Interviewer: The target is a head decoration protein from Sphingomonadaceae, possibly a single domain of it, and the binder is a nanobody.

The target sequence: MPNIPYGGEGVPSGVDTQEFSYVELLAGHTPEFLAVPGYQGDGSVALPAFSVVGVTAGNLALAEQDALPLAIGITSAPILANGDVQKVGLIRGGNFNLDALNWHASFDTDAKKIAAFEGAPTPTNIVLQKVG

The starting nanobody: QVQLQESGGGLVEAGGSLRLSCLGSGLLSDFNVMGWFRQAPGKEREFVASIKIGDGSTNYADSVKGRFTISRDNAKNTVYLQMSSLKPEDTAVYYCAGRLKSGKVVWGQGTQVTVSS

Numbering runs sequentially along each chain, with no antibody scheme. Where is the site?

Designer: It is mostly loops, including the target's Glu64 to Leu70 stretch and Glu118, Gly119 and Pro121. Ala111, Lys112 and Ala115 are helical, and Tyr39 and Arg92 lie in strands. All structures and binding changes here are computed, not measured.

Interviewer: We begin with p.Arg99Lys in the binder's CDR3. The starting design has no reliable pose, so the arginine has no known contacts. Is this variant a downgrade?

Designer: No, a predicted upgrade, and it becomes the incumbent, our best so far. Lys99 hydrogen-bonds to the backbone of target Glu64, Gln65 and Ala67 and packs against Gln65. Its compact ammonium group probably fits among those carbonyls better than arginine's broad, flat tip.

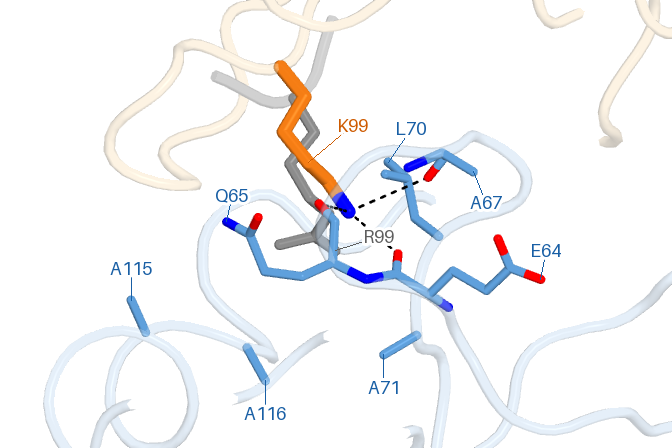
The p.Arg99Lys substitution near target Glu64, Gln65 and Ala67, with the old side chain gray, the new one orange and target residues blue. Throughout, dashed lines are the polar contacts of just the one model drawn; the discussion ignores those that don't recur across predictions.

Interviewer: Next come p.Gly35Arg in CDR1 and p.Lys101Glu and p.Ser102Asp in CDR3. Gly35 grazes target Leu68, and the other two brush target Gln65. Does this variant weaken or strengthen the association?

Designer: It weakens it greatly in the prediction, leaving no dependable pose. Arginine may crowd the leucine, and two new acids may be repelled by target Glu64 and Asp66, but the effects can't be separated.

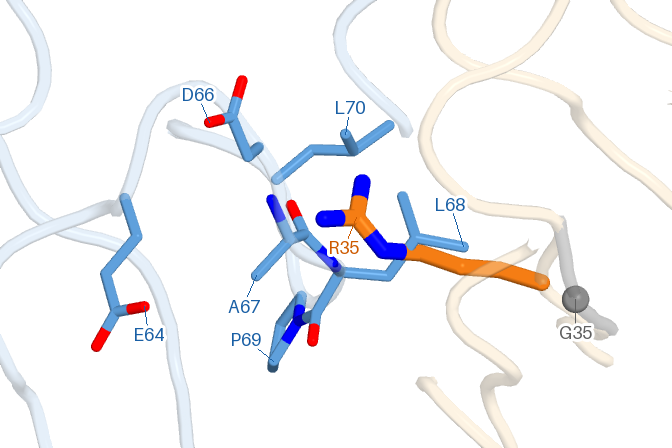
The p.Gly35Arg substitution, laid onto the earlier pose, near target Ala67, Leu68 and Leu70.

Interviewer: Take p.Lys104Ser in CDR3, where the lysine has no steady contact with the target. Does it bind more tightly or more loosely than the incumbent?

Designer: More loosely, by prediction, and the pose becomes uncertain. The contacts don't explain it, though losing a positive charge near an acidic surface might matter.

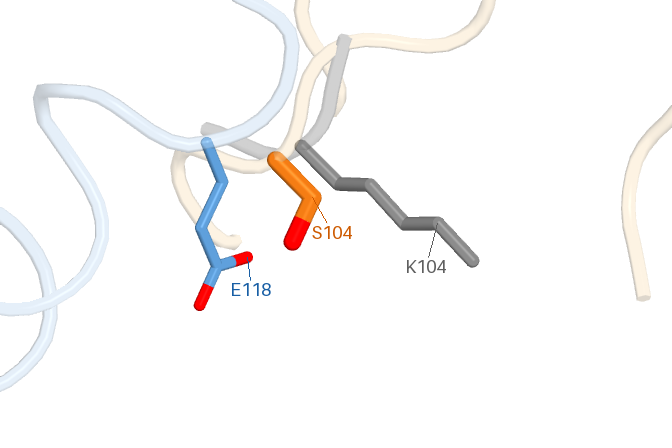
The p.Lys104Ser substitution beside target Glu118.

Interviewer: The binder's Lys99 holds the backbone of target Glu64, Gln65 and Ala67. After p.Lys99Ser, how well does it bind?

Designer: Probably far less well, and the model no longer settles on a pose. Serine is uncharged and presumably too short to reach those carbonyls. Given the arginine result, both reach and tip shape seem to count.

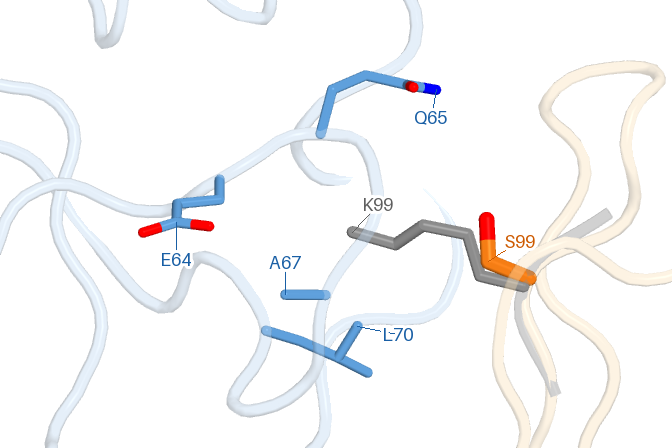
The p.Lys99Ser substitution, laid onto the earlier pose, with target Glu64, Gln65, Ala67 and Leu70.

Interviewer: Now p.Val33Phe in CDR1 with p.Ala97Lys in CDR3. Val33 rests against target Ala67 and Leu68, and Ala97 just reaches Leu68. Is the pair likely to harm binding?

Designer: Yes, the predicted harm is large, with no trustworthy pose. Both side chains grow where the target's loop may need room, and one brings charge toward a leucine. Either could be responsible.

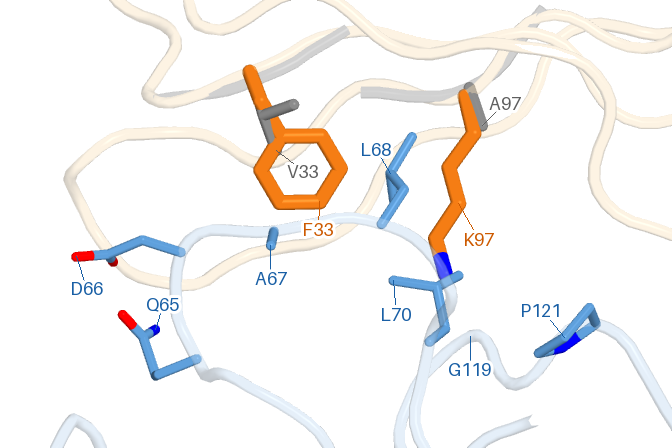
The p.Val33Phe and p.Ala97Lys substitutions, laid onto the earlier pose, near target Ala67, Leu68 and Leu70.

Interviewer: Consider p.Gly35Val, p.Asn59Trp in CDR2, and p.Ser102Leu. The old residues make only glancing contacts: Gly35 with target Leu68, Asn59 with Leu68 and Pro69, and Ser102 with Gln65. Is this a downgrade?

Designer: Yes, a steep predicted downgrade, without a clear pose. Valine and tryptophan could overfill the space around target Leu68, although no substitution is tested alone here.

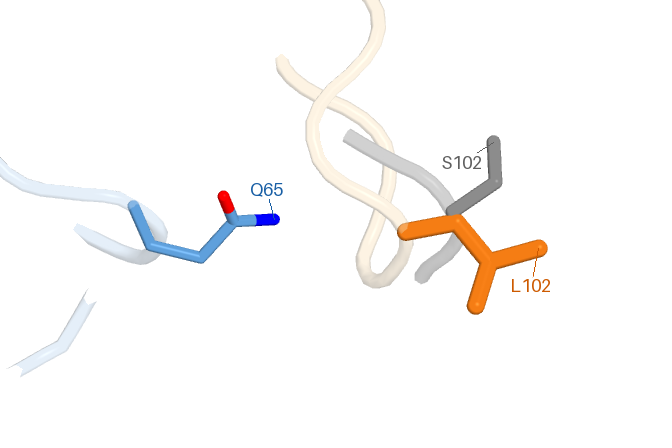
The p.Ser102Leu substitution beside target Gln65.

Interviewer: In CDR1 we have p.Val33Arg, p.Met34Tyr and p.Gly35Leu. Val33 packs against target Ala67 and Leu68, while its two neighbours skim Leu68. Weaker or stronger association?

Designer: Much weaker, as modelled, and the placement is unresolved. Three consecutive residues get bigger, which may obstruct the target's loop. Position 34 usually faces a nanobody's core, so tyrosine could also disturb the fold.

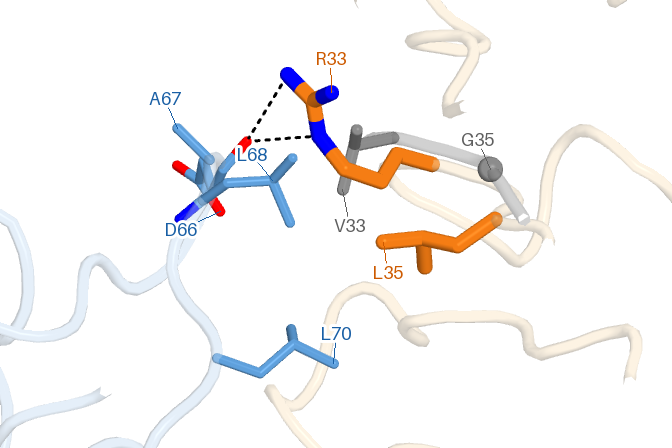
The p.Val33Arg and p.Gly35Leu substitutions near target Asp66, Ala67, Leu68 and Leu70.

Interviewer: What about p.Asn59Gly alone? The asparagine lies at the fringe of target Leu68 and Pro69. Tighter or looser?

Designer: Looser, the prediction says, with no firm pose. Such faint contacts hardly account for that. Glycine may make this part of the binder too flexible.

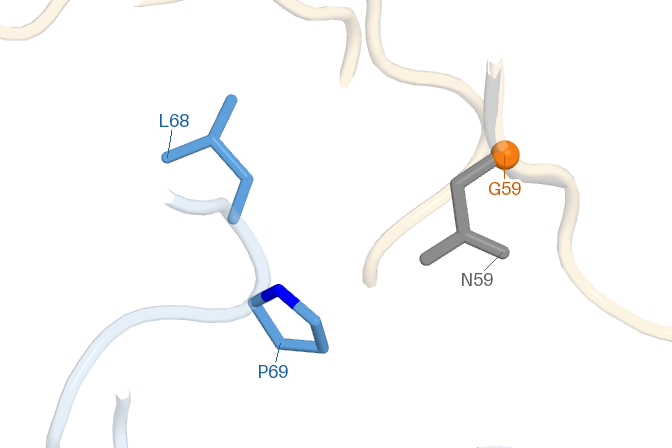
The p.Asn59Gly substitution, laid onto the earlier pose, beside target Leu68 and Pro69.

Interviewer: The next variant combines p.Val33Phe, p.Asn59Leu and, in CDR3, p.Gly103Asn. Val33 sits against target Ala67 and Leu68, Asn59 grazes Leu68 and Pro69, and Gly103 grazes Gln65. How well does it bind?

Designer: Probably much less well than the incumbent, and no convincing pose emerges. Phe33 again accompanies a large drop, which suggests crowding, but losing a glycine could also strain the CDR3 turn.

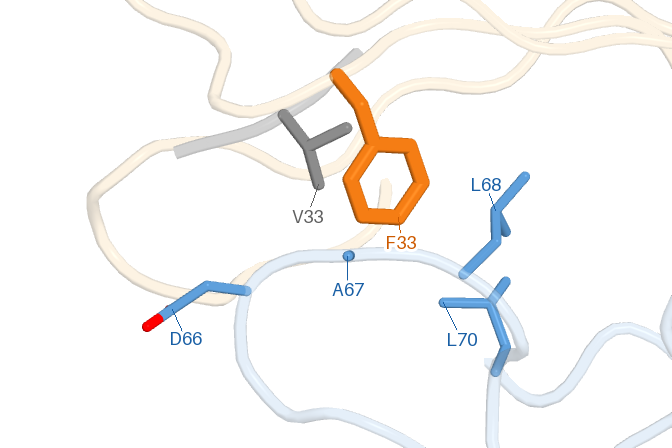
The p.Val33Phe substitution near target Asp66, Ala67, Leu68 and Leu70.

Interviewer: Binder Ala97 makes only slight contact with target Leu68. Is p.Ala97Ser likely to be harmful?

Designer: Yes, likely harmful, and the predicted pose loses its certainty. The size hardly changes, so I suspect polarity: a hydroxyl in a sheltered, greasy spot is costly without a hydrogen-bond partner.

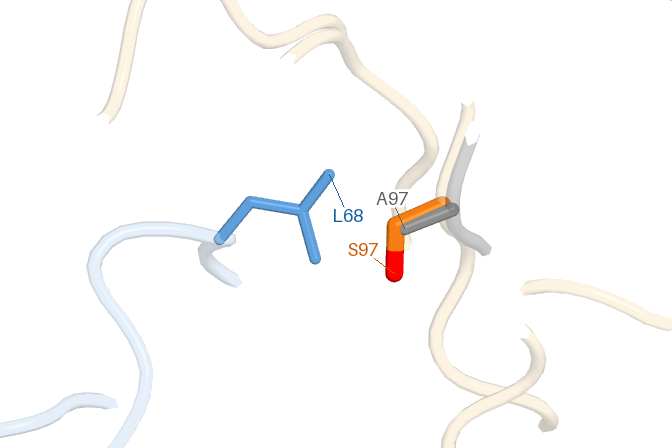
The p.Ala97Ser substitution beside target Leu68.

Interviewer: Now p.Ser29Phe in CDR1, with p.Ser102Leu and p.Lys104Ser. Ser29 and Lys104 have no lasting target contact, and Ser102 brushes target Gln65. Should we count this as a downgrade?

Designer: No, a large predicted upgrade, and the new incumbent carries all three. Leu102 packs against target Ala111 and makes a backbone hydrogen bond to Gln65, while Ser104 packs against target Glu118. Binder Lys101 gains a backbone hydrogen bond to Gln65, and binder Val105 pairs backbone to backbone with Glu118. Phe29 has no steady contact. Two framework contacts go: binder Phe37 with target Pro121, and binder Glu44 with target Thr122.

CDR3 seems to settle into a better fit, but no single substitution earns the credit. Ser104 alone was predicted to hurt, and Leu102 appeared in a losing variant, so context evidently matters.

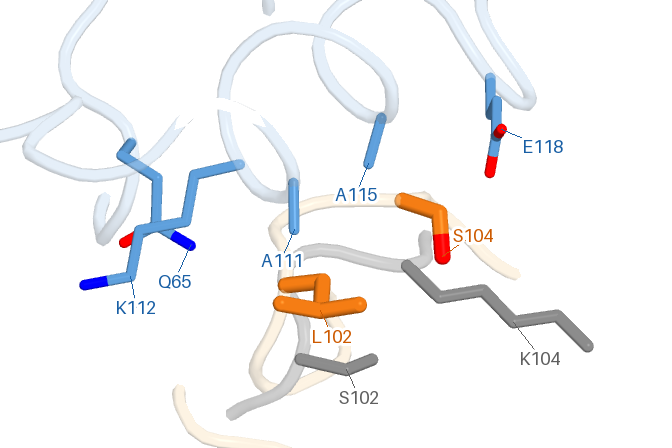
The p.Ser102Leu and p.Lys104Ser substitutions with target Gln65, Ala111, Lys112, Ala115 and Glu118.

Interviewer: On that incumbent come p.Val33Tyr, p.Asn59Met and, in CDR3, p.Val105Tyr. Val33 leans on target Ala67 and Leu68, Asn59 skims Leu68, and Val105 packs against Leu70 while bonding to the Glu118 backbone. Do they weaken or strengthen the association?

Designer: They weaken it sharply in the model, which finds no reliable pose. Both valines may occupy spaces too tight for a ring, and tyrosine at 105 could pry the paired backbones apart. The methionine's share is unknown.

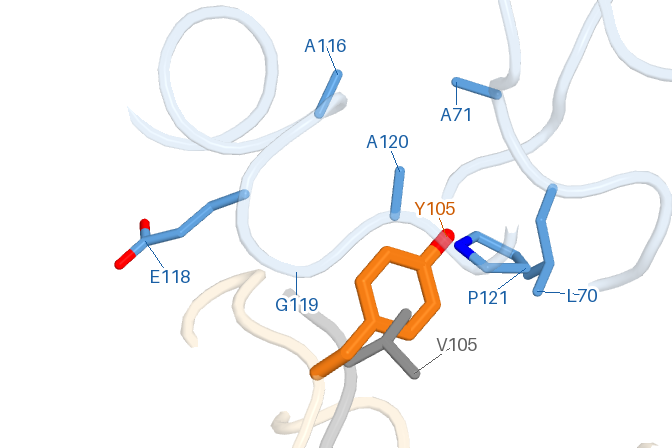
The p.Val105Tyr substitution near target Leu70, Glu118, Gly119 and Pro121.

Interviewer: Next are p.Gly35Ala and p.Lys101Pro. Gly35 just meets target Leu68, and Lys101 hydrogen-bonds through its backbone to target Gln65. More tightly or more loosely bound?

Designer: More tightly, by prediction, so both pass into the new incumbent. Ala35 still only grazes Leu68, and Pro101 keeps the bond to Gln65, necessarily through its carbonyl. Binder Val33 stops packing against target Ala67 and Leu68, and binder Arg45 leaves target Pro121. The contacts therefore don't explain the gain. Either substitution might help by limiting backbone motion, so that less order has to be imposed on binding.

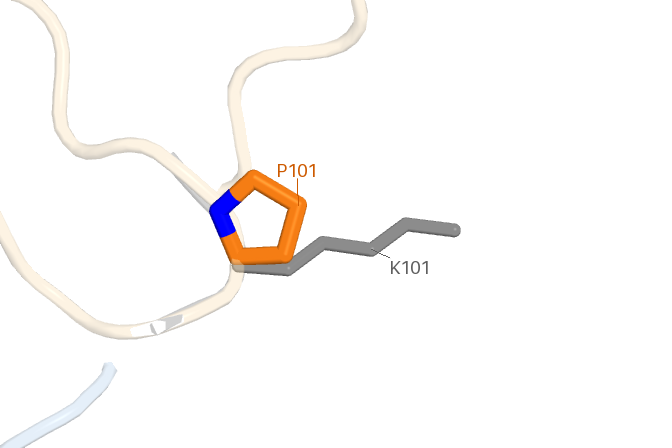
The p.Lys101Pro substitution, with no target residue close enough to be drawn.

Interviewer: Then p.Ala35Val, p.Lys99Phe and p.Leu102Trp. Ala35 brushes target Leu68. Lys99 has its backbone partners in the target loop and now packs against Leu70. Leu102 bonds to target Gln65 and rests on Ala111. How well does this variant bind?

Designer: Probably far worse, with no credible pose. Phenylalanine's side chain cannot donate lysine's hydrogen bonds, which makes it a strong suspect given the serine result. The added bulk at 35 and 102 may contribute.

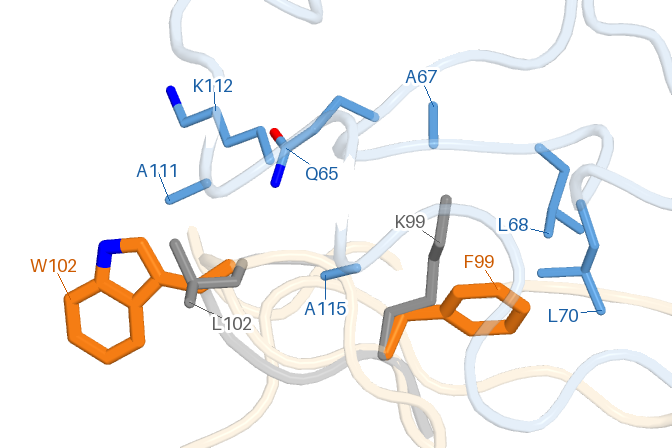
The p.Lys99Phe and p.Leu102Trp substitutions, laid onto the earlier pose, near target Gln65, Ala67, Leu70 and Ala111.

Interviewer: In CDR2, Ser50 packs against target Leu68 and Lys52 against target Ala67. Are p.Ser50Asp and p.Lys52Pro together likely to do harm?

Designer: Yes, severe harm is predicted, and the pose is in doubt. Aspartate would press a charge against leucine, near the target's acidic Asp66, while proline could distort CDR2. Either or both may be the cause.

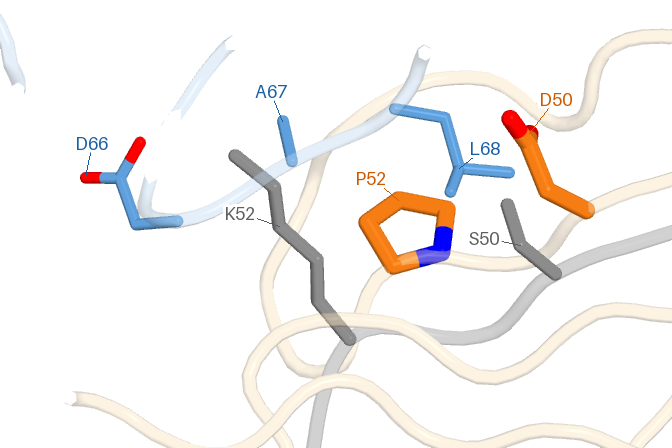
The p.Ser50Asp and p.Lys52Pro substitutions beside target Asp66, Ala67 and Leu68.

Interviewer: Take p.Lys52Leu, p.Leu102Tyr and p.Val105Ile. Lys52 contacts target Ala67, Leu102 engages Gln65 and Ala111, and Val105 lies against Leu70 and Gly119 while pairing with Glu118. Is this a downgrade from the incumbent?

Designer: Yes, a major one as computed, with no assured pose. The binder loses a positive charge beside an acidic loop and enlarges two side chains that already pack. Isoleucine is a modest change, but this trio can't tell us whether it is tolerated.

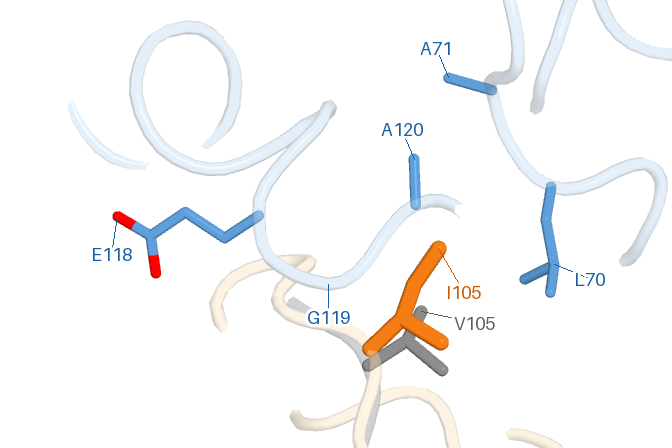
The p.Val105Ile substitution near target Leu70, Glu118 and Gly119.

Interviewer: Here are p.Ala35Leu, p.Leu102Asn and p.Gly103Leu. Ala35 grazes target Leu68, Leu102 holds Gln65 and Ala111, and Gly103 lightly touches Gln65 and Ala115. Is the association weakened or strengthened?

Designer: Weakened greatly, according to the prediction, and the binder has no well-defined placement. Asparagine would offer a polar group to the methyl of target Ala111, and the two new leucines may lack room. Those explanations remain entangled.

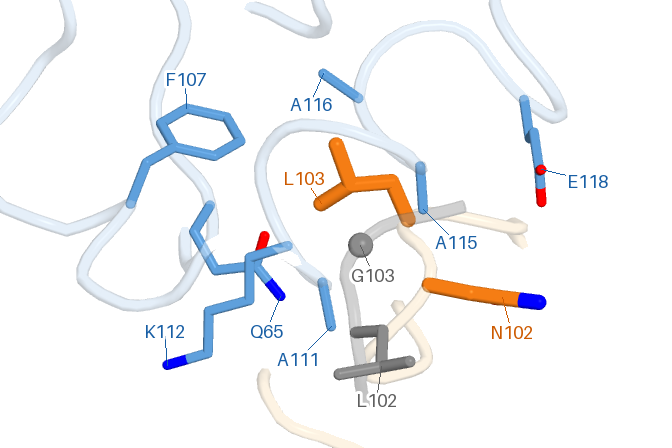
The p.Gly103Leu and p.Leu102Asn substitutions near target Gln65, Ala111, Ala115 and Glu118.

Interviewer: Binder Val105 packs against target Leu70 and Gly119 and shares a backbone hydrogen bond with Glu118. Does p.Val105Ser bind more tightly or more loosely?

Designer: Much more loosely, in the prediction. Ser105 keeps the bond to Glu118 and the contact with Gly119, but loses Leu70. That points to hydrophobic packing against the leucine as something backbone pairing cannot replace.

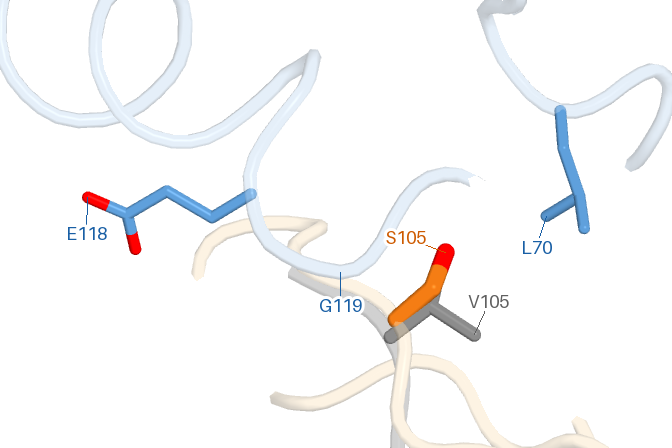
The p.Val105Ser substitution with target Leu70, Glu118 and Gly119.

Interviewer: Which design comes out best overall?

Designer: The one carrying p.Ser29Phe, p.Gly35Ala, p.Arg99Lys, p.Lys101Pro, p.Ser102Leu and p.Lys104Ser. It is predicted to bind far better than the start, with a confidently modelled interface.

Its sequence: QVQLQESGGGLVEAGGSLRLSCLGSGLLFDFNVMAWFRQAPGKEREFVASIKIGDGSTNYADSVKGRFTISRDNAKNTVYLQMSSLKPEDTAVYYCAGKLPLGSVVWGQGTQVTVSS

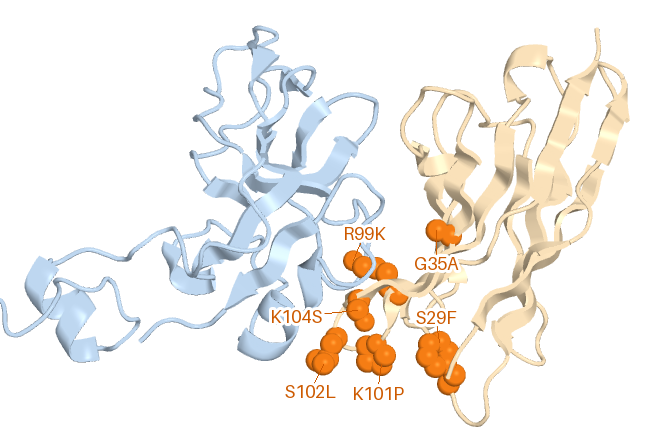
The whole final complex, with the target pale blue, the binder pale orange and side chains that differ from the start as orange spheres.

Interviewer: What does this target want from a binder?

Designer: The predictions favor a CDR3 that grips two target loops. Single substitutions support lysine at binder position 99, reaching the backbone of target Glu64, Gln65 and Ala67, and a compact hydrophobic residue, valine, at 105, covering target Leu70 while its backbone pairs with Glu118. Between them, binder Pro101 and Leu102 bond to target Gln65, Leu102 meets Ala111, and Ser104 meets Glu118, though these three were favored only in combinations.

Around that grip, the binder's Phe47 and Ser50 cover target Leu68, Lys52 meets Ala67, and Phe37 and Trp107 cover Leu70. Trp107 also packs against target Pro121 and bonds to the Gly119 backbone. Binder Glu44 hydrogen-bonds to target Tyr39 and forms a salt bridge with Arg92. The framework residues among these were never varied, so their importance is inferred from the pose.

The predictions also favor keeping the binder's Ala97, Asn59 and Gly103, with small residues at 33 and 35. They argue against serine at 97, 99 or 105 and, less certainly because those changes came in groups, against added bulk facing target Leu68, aromatic rings at 102 or 105, and new acids beside the target's acidic loop.